Side-chain substitutions in a minibinder against a Persephonella copper-binding protein

The starting design is a 94-residue helical minibinder that finds no reliable placement on its target, a four-helix bundle copper-binding protein from Persephonella sp. All structures and binding outcomes here are computed, not measured.

Target sequence: MSKKLKFGLINLIFFKLSFAQSISELQIKYQKLACKILEKSYQTCFEASQRLNIFKDSDGCNELSLEILSATVEEYKKTDKAFMELAKRASIVCFKACMGDDEVLNNIRNECNTR

Starting design: SEEEAEEAELEREYRRVLELLRRFQQKFFGGETDFAQEIADLEKVLERVRANKARIEALLKRRNTPSVRDLFERADSLEKGAETLLKQAQMSHG

The two are predicted to dock like this:
Amino acid sequence: MSKKLKFGLINLIFFKLSFAQSISELQIKYQKLACKILEKSYQTCFEASQRLNIFKDSDGCNELSLEILSATVEEYKKTDKAFMELAKRASIVCFKACMGDDEVLNNIRNECNTR
Amino acid sequence: SEEEAEEAELEREYRRVLELLRRFQQKFFGGETDFAQEIADLEKVLERVRANKARIEALLKRRNTPSVRDLFERADSLEKGAETLLKQAQMSHG
Repeated sequence: MSKKLKFGLINLIFFKLSFAQSISELQIKYQKLACKILEKSYQTCFEASQRLNIFKDSDGCNELSLEILSATVEEYKKTDKAFMELAKRASIVCFKACMGDDEVLNNIRNECNTR
Repeated sequence: SEEEAEEAELEREYRRVLELLRRFQQKFFGGETDFAQEIADLEKVLERVRANKARIEALLKRRNTPSVRDLFERADSLEKGAETLLKQAQMSHG
């Protein structure tokens, strides 16, 4: 095994490790933001569905989901594509929470490791 | 009364535009790649949302009841939701 091959492999490993660490840090920050937004959306819409007596009412839950969509964008004042996709996910989570989909809560908790 | 009938008409129109927005949202989530016609349709739905909100606001000035206030607040929220959905569709289309 030549020394040139070892040096090339070592440099490639260092490059990949540095790039992976930067991506990991960015993914962790995005994940924390996403978890905050999705958990808030679930809790808000589940509580609102009970308070407004629209639990499992498709029309009422659709209204809530559109309200969460616009409210999320307005609260964070972000219009980049990644955030708009997150706001869309929050709207979907809201609708499912309002419709009584317990699986979405479990998925959020597993993804976010929250209590 | 005429005002009760007007409120019911505005509620029905509110529900129609809400259903149209739900249909657009479902198509948009489905990952379709060419949204030019859907964006044009969504712009027309937004015009209807705004027109209905304006009619509700006019009714609110004549009949300031909890039910008309609630309908106005819901219409205002729907307008904001429709504007956000349009922004998302425009960003995805190009």

Each variant is made from, and compared with, the current lead, which at first is the starting design. Substitutions are always in the binder.

Q: Arg74, in helix 3, has no partners that can be assigned. True or false: with Arg74→Gln, the binder is predicted to bind less well than the starting design?

A: True, so the substitution is dropped. This variant also lacks a trustworthy pose, and contacts cannot explain the difference.

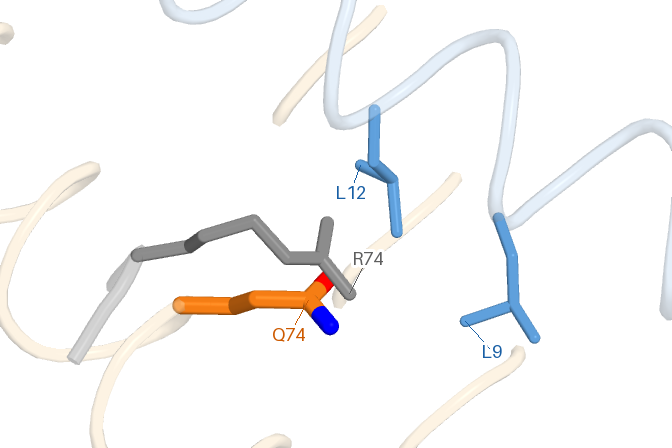
Arg74→Gln, with the old binder laid onto the new pose, showing the old side chain in gray, the new one in orange and target Leu9 and Leu12 in blue. Dashes in these pictures mark polar contacts in a single prediction; the description keeps to bonds found in a majority of the models.

Q: Phe29, in helix 1, likewise has no assignable contacts. Does Phe29→Tyr leave the target more firmly bound?

A: Yes, more firmly in the prediction, and this becomes the current lead. The binder now takes a definite position, with Tyr29 against target Lys88 and Ile92. The added hydroxyl may suit this partly polar patch, although no hydrogen bond is seen.

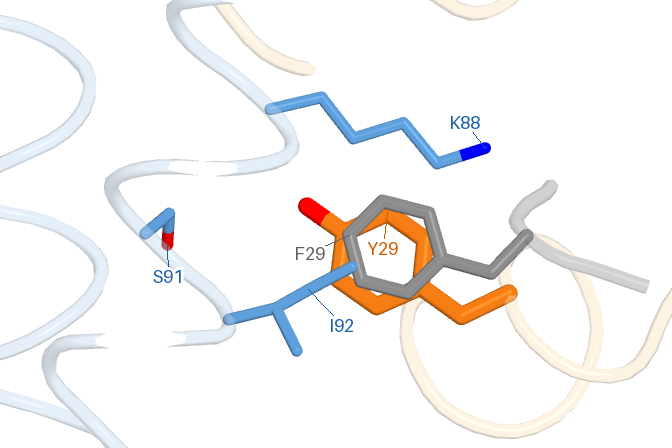
Phe29→Tyr beside target Lys88, Ser91 and Ile92.

Q: Arg15, in helix 1, makes no lasting contact with the target. Is Arg15→Asn an upgrade?

A: No, it is a predicted downgrade, and the placement becomes uncertain again. No lost contact accounts for this, though asparagine is a poorer helix former than arginine.

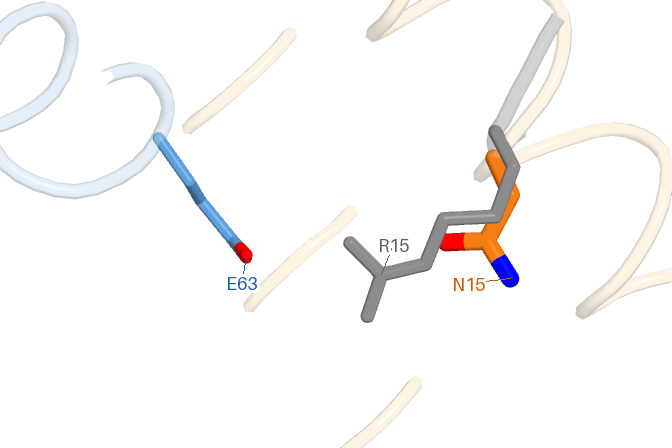
Arg15→Asn, shown with target Glu63.

Q: Tyr29 rests against target Lys88 and Ile92. Might the Tyr29→Ile variant be expected to bind more poorly?

A: Yes, poorer binding is expected, and the defined pose is lost. A short, branched side chain probably cannot cover the patch as the tyrosine ring does.

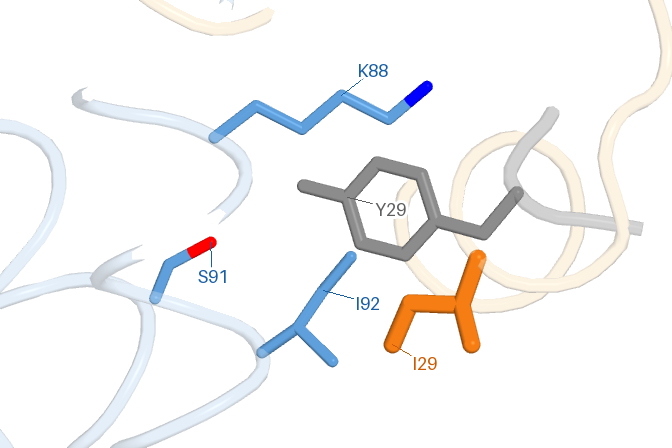
Tyr29→Ile beside target Lys88, Ser91 and Ile92.

Q: Ser77, in helix 3, only grazes target Glu67. Does Ser77→Lys improve complementarity at the interface?

A: Yes, predicted binding improves, and Lys77 joins Tyr29 in the current lead. The lysine lies against Glu67 and forms a salt bridge with it, apparently supplying the reach and positive charge that serine lacks.

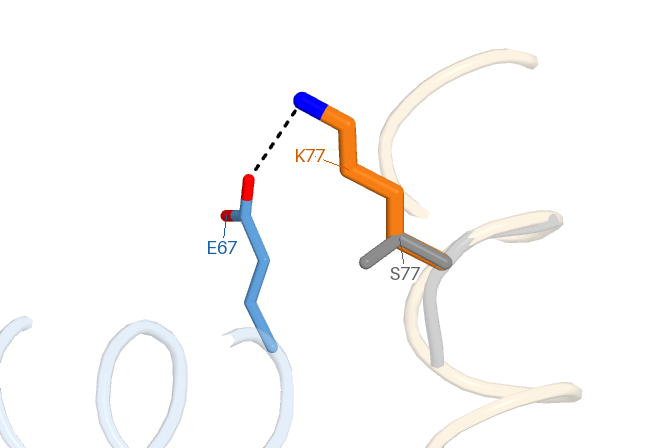
Ser77→Lys next to target Glu67.

Q: Leu21, in helix 1, sits on target Leu66, while Lys80, in helix 3, brushes target Ser70. True or false: Leu21→Lys + Lys80→Arg weakens predicted binding?

A: True, and by a wide margin, with no dependable pose remaining. Putting a charge into a leucine-to-leucine contact is a plausible cause, but neither substitution is tested alone.

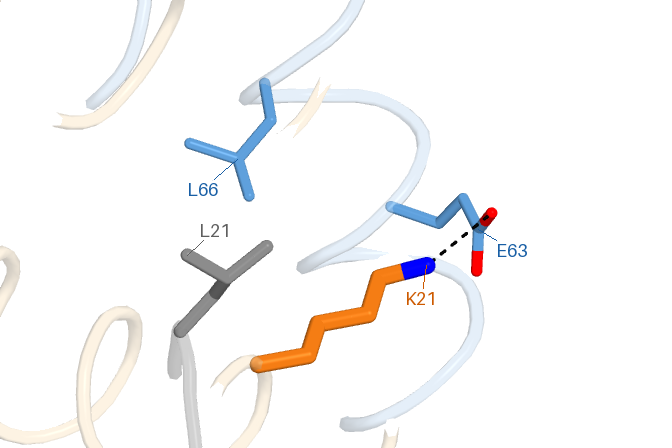
Leu21→Lys with target Glu63 and Leu66.

Q: Thr84, in helix 3, nestles among target Leu69, Ser70 and Val73. Would Thr84→His give a firmer hold than the current lead has?

A: No, the computed hold is far weaker, and the binder has no clear placement. The histidine ring is probably too bulky for a spot that accommodates threonine.

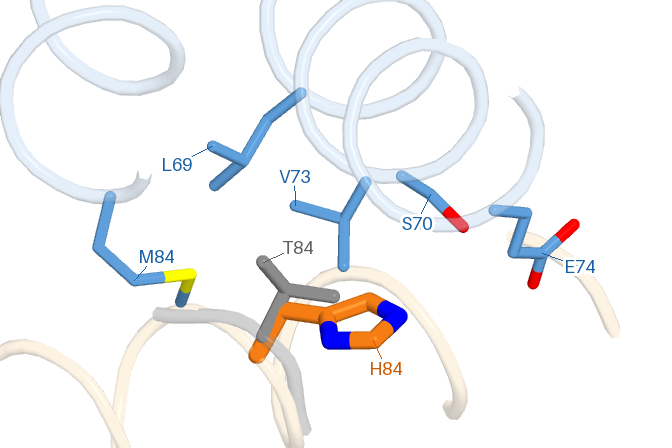
Thr84→His with target Leu69, Ser70, Val73, Glu74 and Met84.

Q: Gln25, in helix 1, touches target Leu66, and Met91, in helix 3, lies against target Asp80, Lys81 and Met84. Is Gln25→Arg + Met91→Ile an upgrade?

A: Yes, it is a predicted upgrade, and both substitutions are carried forward. Arg25 keeps the Leu66 contact and adds hydrogen bonds to target Asn62, Ser65 and Ser91, while Ile91 meets target Thr79, Lys81 and Met84. Arginine's long stem and hydrogen-donating tip seem suited to this mixed surface, though this variant alone cannot divide the credit.

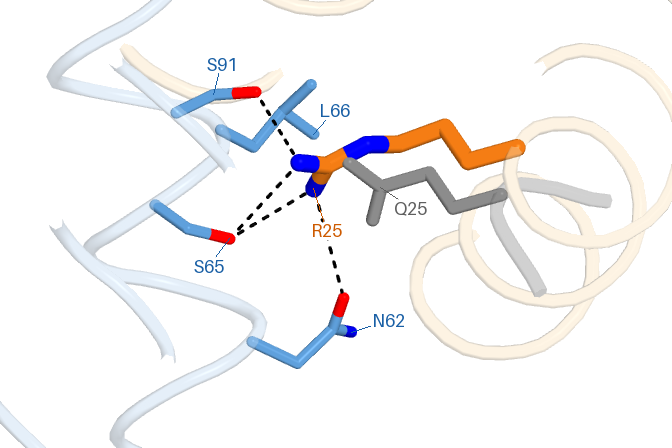
Gln25→Arg with target Asn62, Ser65, Leu66 and Ser91.

Q: Arg63 lies in a binder loop and has no consistent target partner. Might Arg63→Tyr be expected to weaken binding?

A: Yes, much poorer binding is expected, and the pose becomes unreliable. The contacts offer no explanation. One possibility is that the loop influences how the binder's helices are arranged.

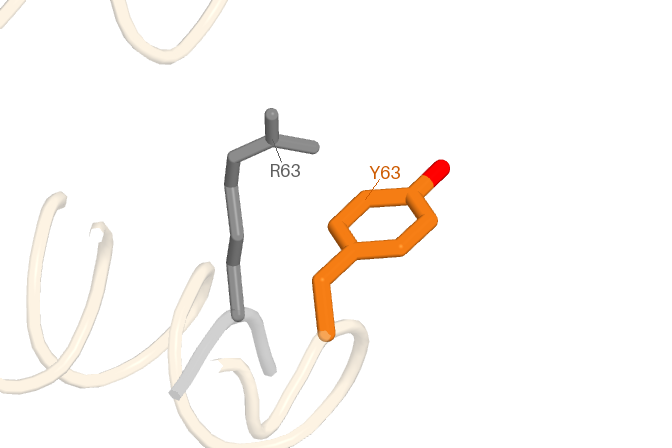
Arg63→Tyr, with no target residue close enough to be drawn.

Q: Arg25 hydrogen-bonds to target Asn62, Ser65 and Ser91 and leans on Leu66, while Glu47, in helix 2, has no regular target contact. Does Arg25→Gln + Glu47→Ala improve the fit?

A: No, modelled binding worsens. Gln25 retains only the Leu66 contact, and Ala47 gains no partner. The lost hydrogen bonds are the likelier cause, although an effect from position 47 cannot be excluded.

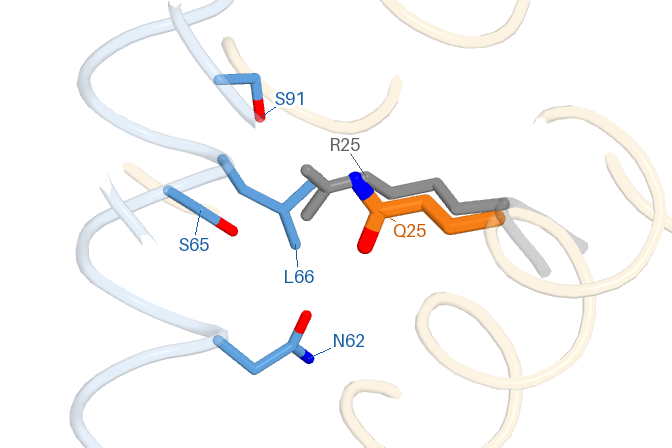
Arg25→Gln with target Asn62, Ser65, Leu66 and Ser91.

Q: Leu18, in helix 1, presses against target Glu63. True or false: with Leu18→Asp, the binder no longer matches the current lead?

A: True, it is predicted to bind far less well and finds no settled position. Aspartate removes nonpolar surface and would bring a negative charge up to Glu63, which probably repels it.

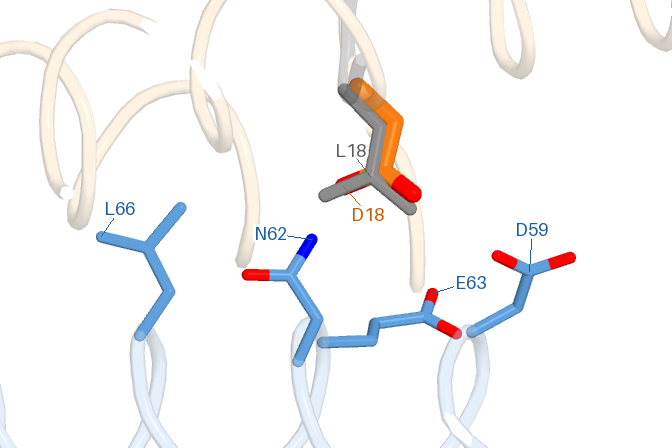
Leu18→Asp, with the variant laid onto the earlier design's pose, beside target Asp59, Asn62, Glu63 and Leu66.

Q: Tyr14, in helix 1, both touches and hydrogen-bonds to target Glu63, and Arg25 holds its polar network beside target Leu66. Does Tyr14→Lys + Arg25→Gln leave the target more firmly bound?

A: No, far less firmly, according to the prediction. Lys14 forms a salt bridge with Glu63, but Gln25 only skims target Asn62, Ser91 and Ile92, and binder Ile91 loses touch with target Thr79. The new charge pair evidently does not offset the losses, and either substitution may share the blame.

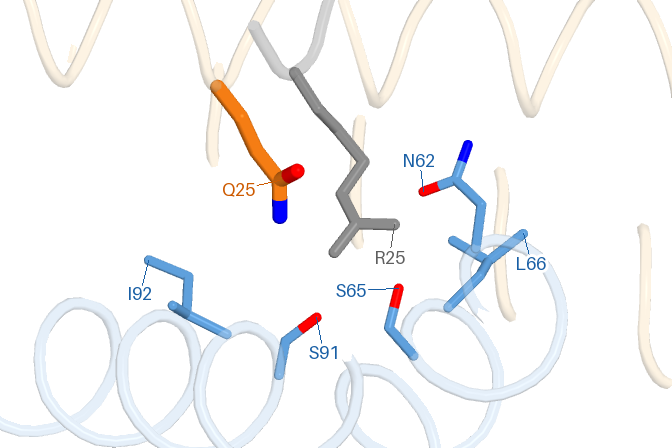
Arg25→Gln with target Asn62, Ser65, Leu66, Ser91 and Ile92.

Q: Arg25 spans target Asn62, Ser65, Leu66 and Ser91. Is Arg25→Thr, on its own, an upgrade?

A: No, it is a computed downgrade. Thr25 keeps only a hydrogen bond to Asn62, and new contacts from binder Phe28 and Gln88 to target Lys88 do not compensate. This isolates position 25 and suggests that arginine's reach matters.

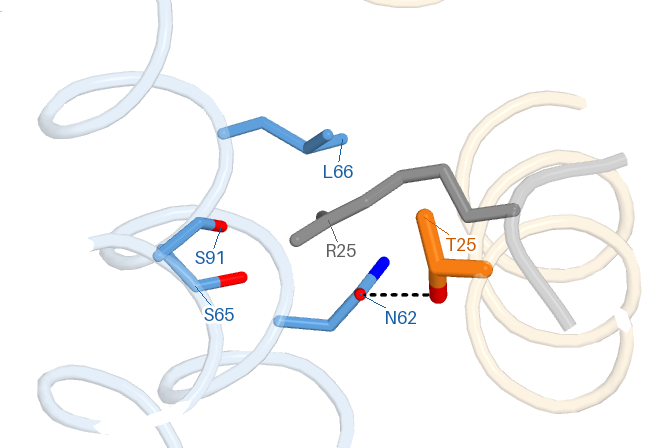
Arg25→Thr with target Asn62, Ser65, Leu66 and Ser91.

Q: Ile91 sits against target Thr79, Lys81 and Met84. Might the Ile91→Gln variant be expected to bind more poorly?

A: No, similar binding is expected, and the current lead keeps Ile91. Gln91 exchanges the packing for a hydrogen bond to the backbone of Thr79, in a target loop, which appears to be a roughly even trade.

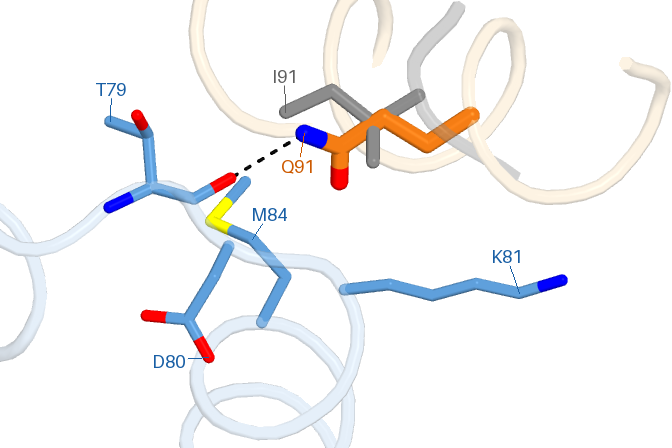
Ile91→Gln with target Thr79, Asp80, Lys81 and Met84.

Q: At that same patch of target Thr79, Lys81 and Met84, does Ile91→Val improve complementarity?

A: No, predicted binding is about the same, and isoleucine stays. The smaller valine touches only Lys81, so the wider packing at this position seems to contribute little.

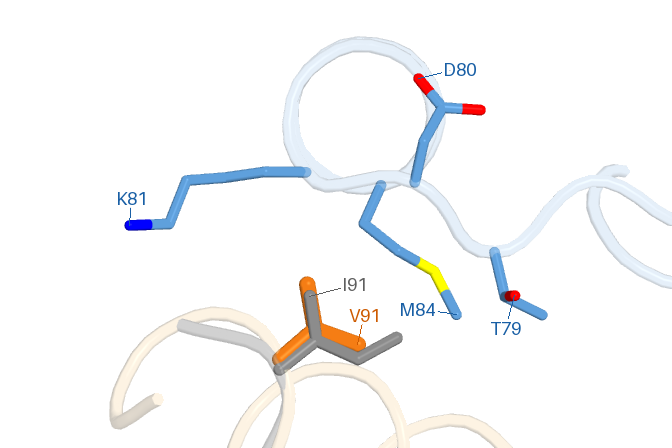
Ile91→Val with target Thr79, Asp80, Lys81 and Met84.

Q: Lys77 lies along target Glu67 and forms a salt bridge with it. True or false: Lys77→Asp falls short of the current lead?

A: True, its predicted binding is far weaker. Asp77 sets a negative charge close to Glu67. Lysine beats serine here and aspartate falls well below lysine, as expected if charge governs this position.

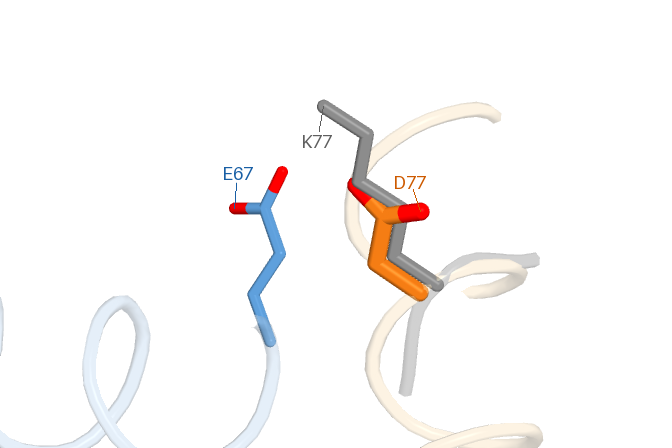
Lys77→Asp next to target Glu67.

Q: Tyr29 covers target Lys88 and Ile92. Would Tyr29→Leu hold the target more firmly?

A: No, far less firmly in the model. Leu29 still touches both residues, but contacts shift elsewhere. Binder Arg15 forms a salt bridge with target Asp59, binder Leu18 picks up target Asp59 and Asn62, and binder Arg25 comes off target Leu66. Since phenylalanine and isoleucine also trail tyrosine, the ring and hydroxyl together may help seat the binder.

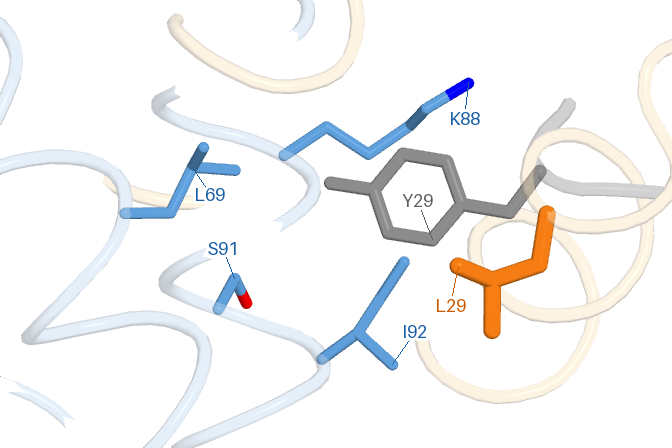
Tyr29→Leu with target Leu69, Lys88, Ser91 and Ile92.

Q: Tyr14 rests on target Glu63 and hydrogen-bonds to it. Is Tyr14→Phe an upgrade?

A: Yes, it is a predicted upgrade and becomes the current lead. Phe14 keeps the packing against Glu63 without the hydrogen bond. The contacts do not explain the gain, though that bond may not repay the cost of taking water away from the hydroxyl.

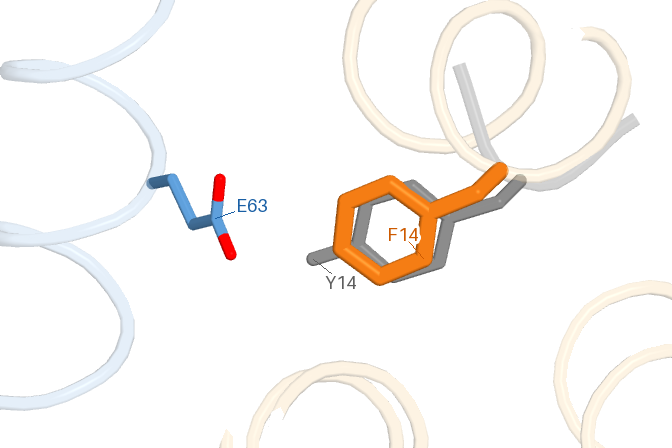
Tyr14→Phe next to target Glu63.

The best design overall carries Tyr14→Phe + Gln25→Arg + Phe29→Tyr + Ser77→Lys + Met91→Ile. It is predicted to bind far better than the starting design, and its interface is modelled with confidence.

Final design: SEEEAEEAELEREFRRVLELLRRFRQKFYGGETDFAQEIADLEKVLERVRANKARIEALLKRRNTPSVRDLFERADKLEKGAETLLKQAQISHG

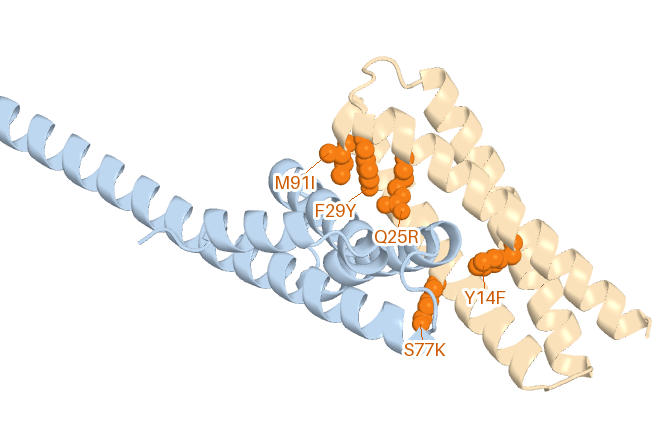
The whole final complex, with the target in pale blue, the binder in pale orange and the side chains that differ from the start as orange spheres.

The predictions favor a binder that meets this target with helices 1 and 3. On helix 1, they favor arginine at 25, which in the final design hydrogen-bonds to target Ser65 and Ser91 while lying on Leu66, and tyrosine at 29 against target Lys88 and Ile92. Nonpolar side chains do well at 14, 18 and 21, with Phe14 and Leu18 on target Glu63 and Leu21 on target Leu66. The same hydroxyl is thus preferred at 29 and better left off at 14.

On helix 3, they favor positive charges facing the target's acidic residues: Lys77 pairs with Glu67, and in the final design Arg74 pairs with Glu63. Position 84 suits a compact side chain such as threonine, beside binder Leu85 on target Leu69. Binder Lys87 and Gln88 add contacts around target Met84, while position 91 accepts isoleucine, valine or glutamine about equally.

The predictions argue against acidic residues at 18 or 77, a bulky ring at 84, shorter side chains at 25, aliphatic replacements at 29 and, less certainly, lysine at 14 or 21. They also favor keeping binder Arg15 and Arg63, whose replacements fare worse even though neither arginine steadily touches the target.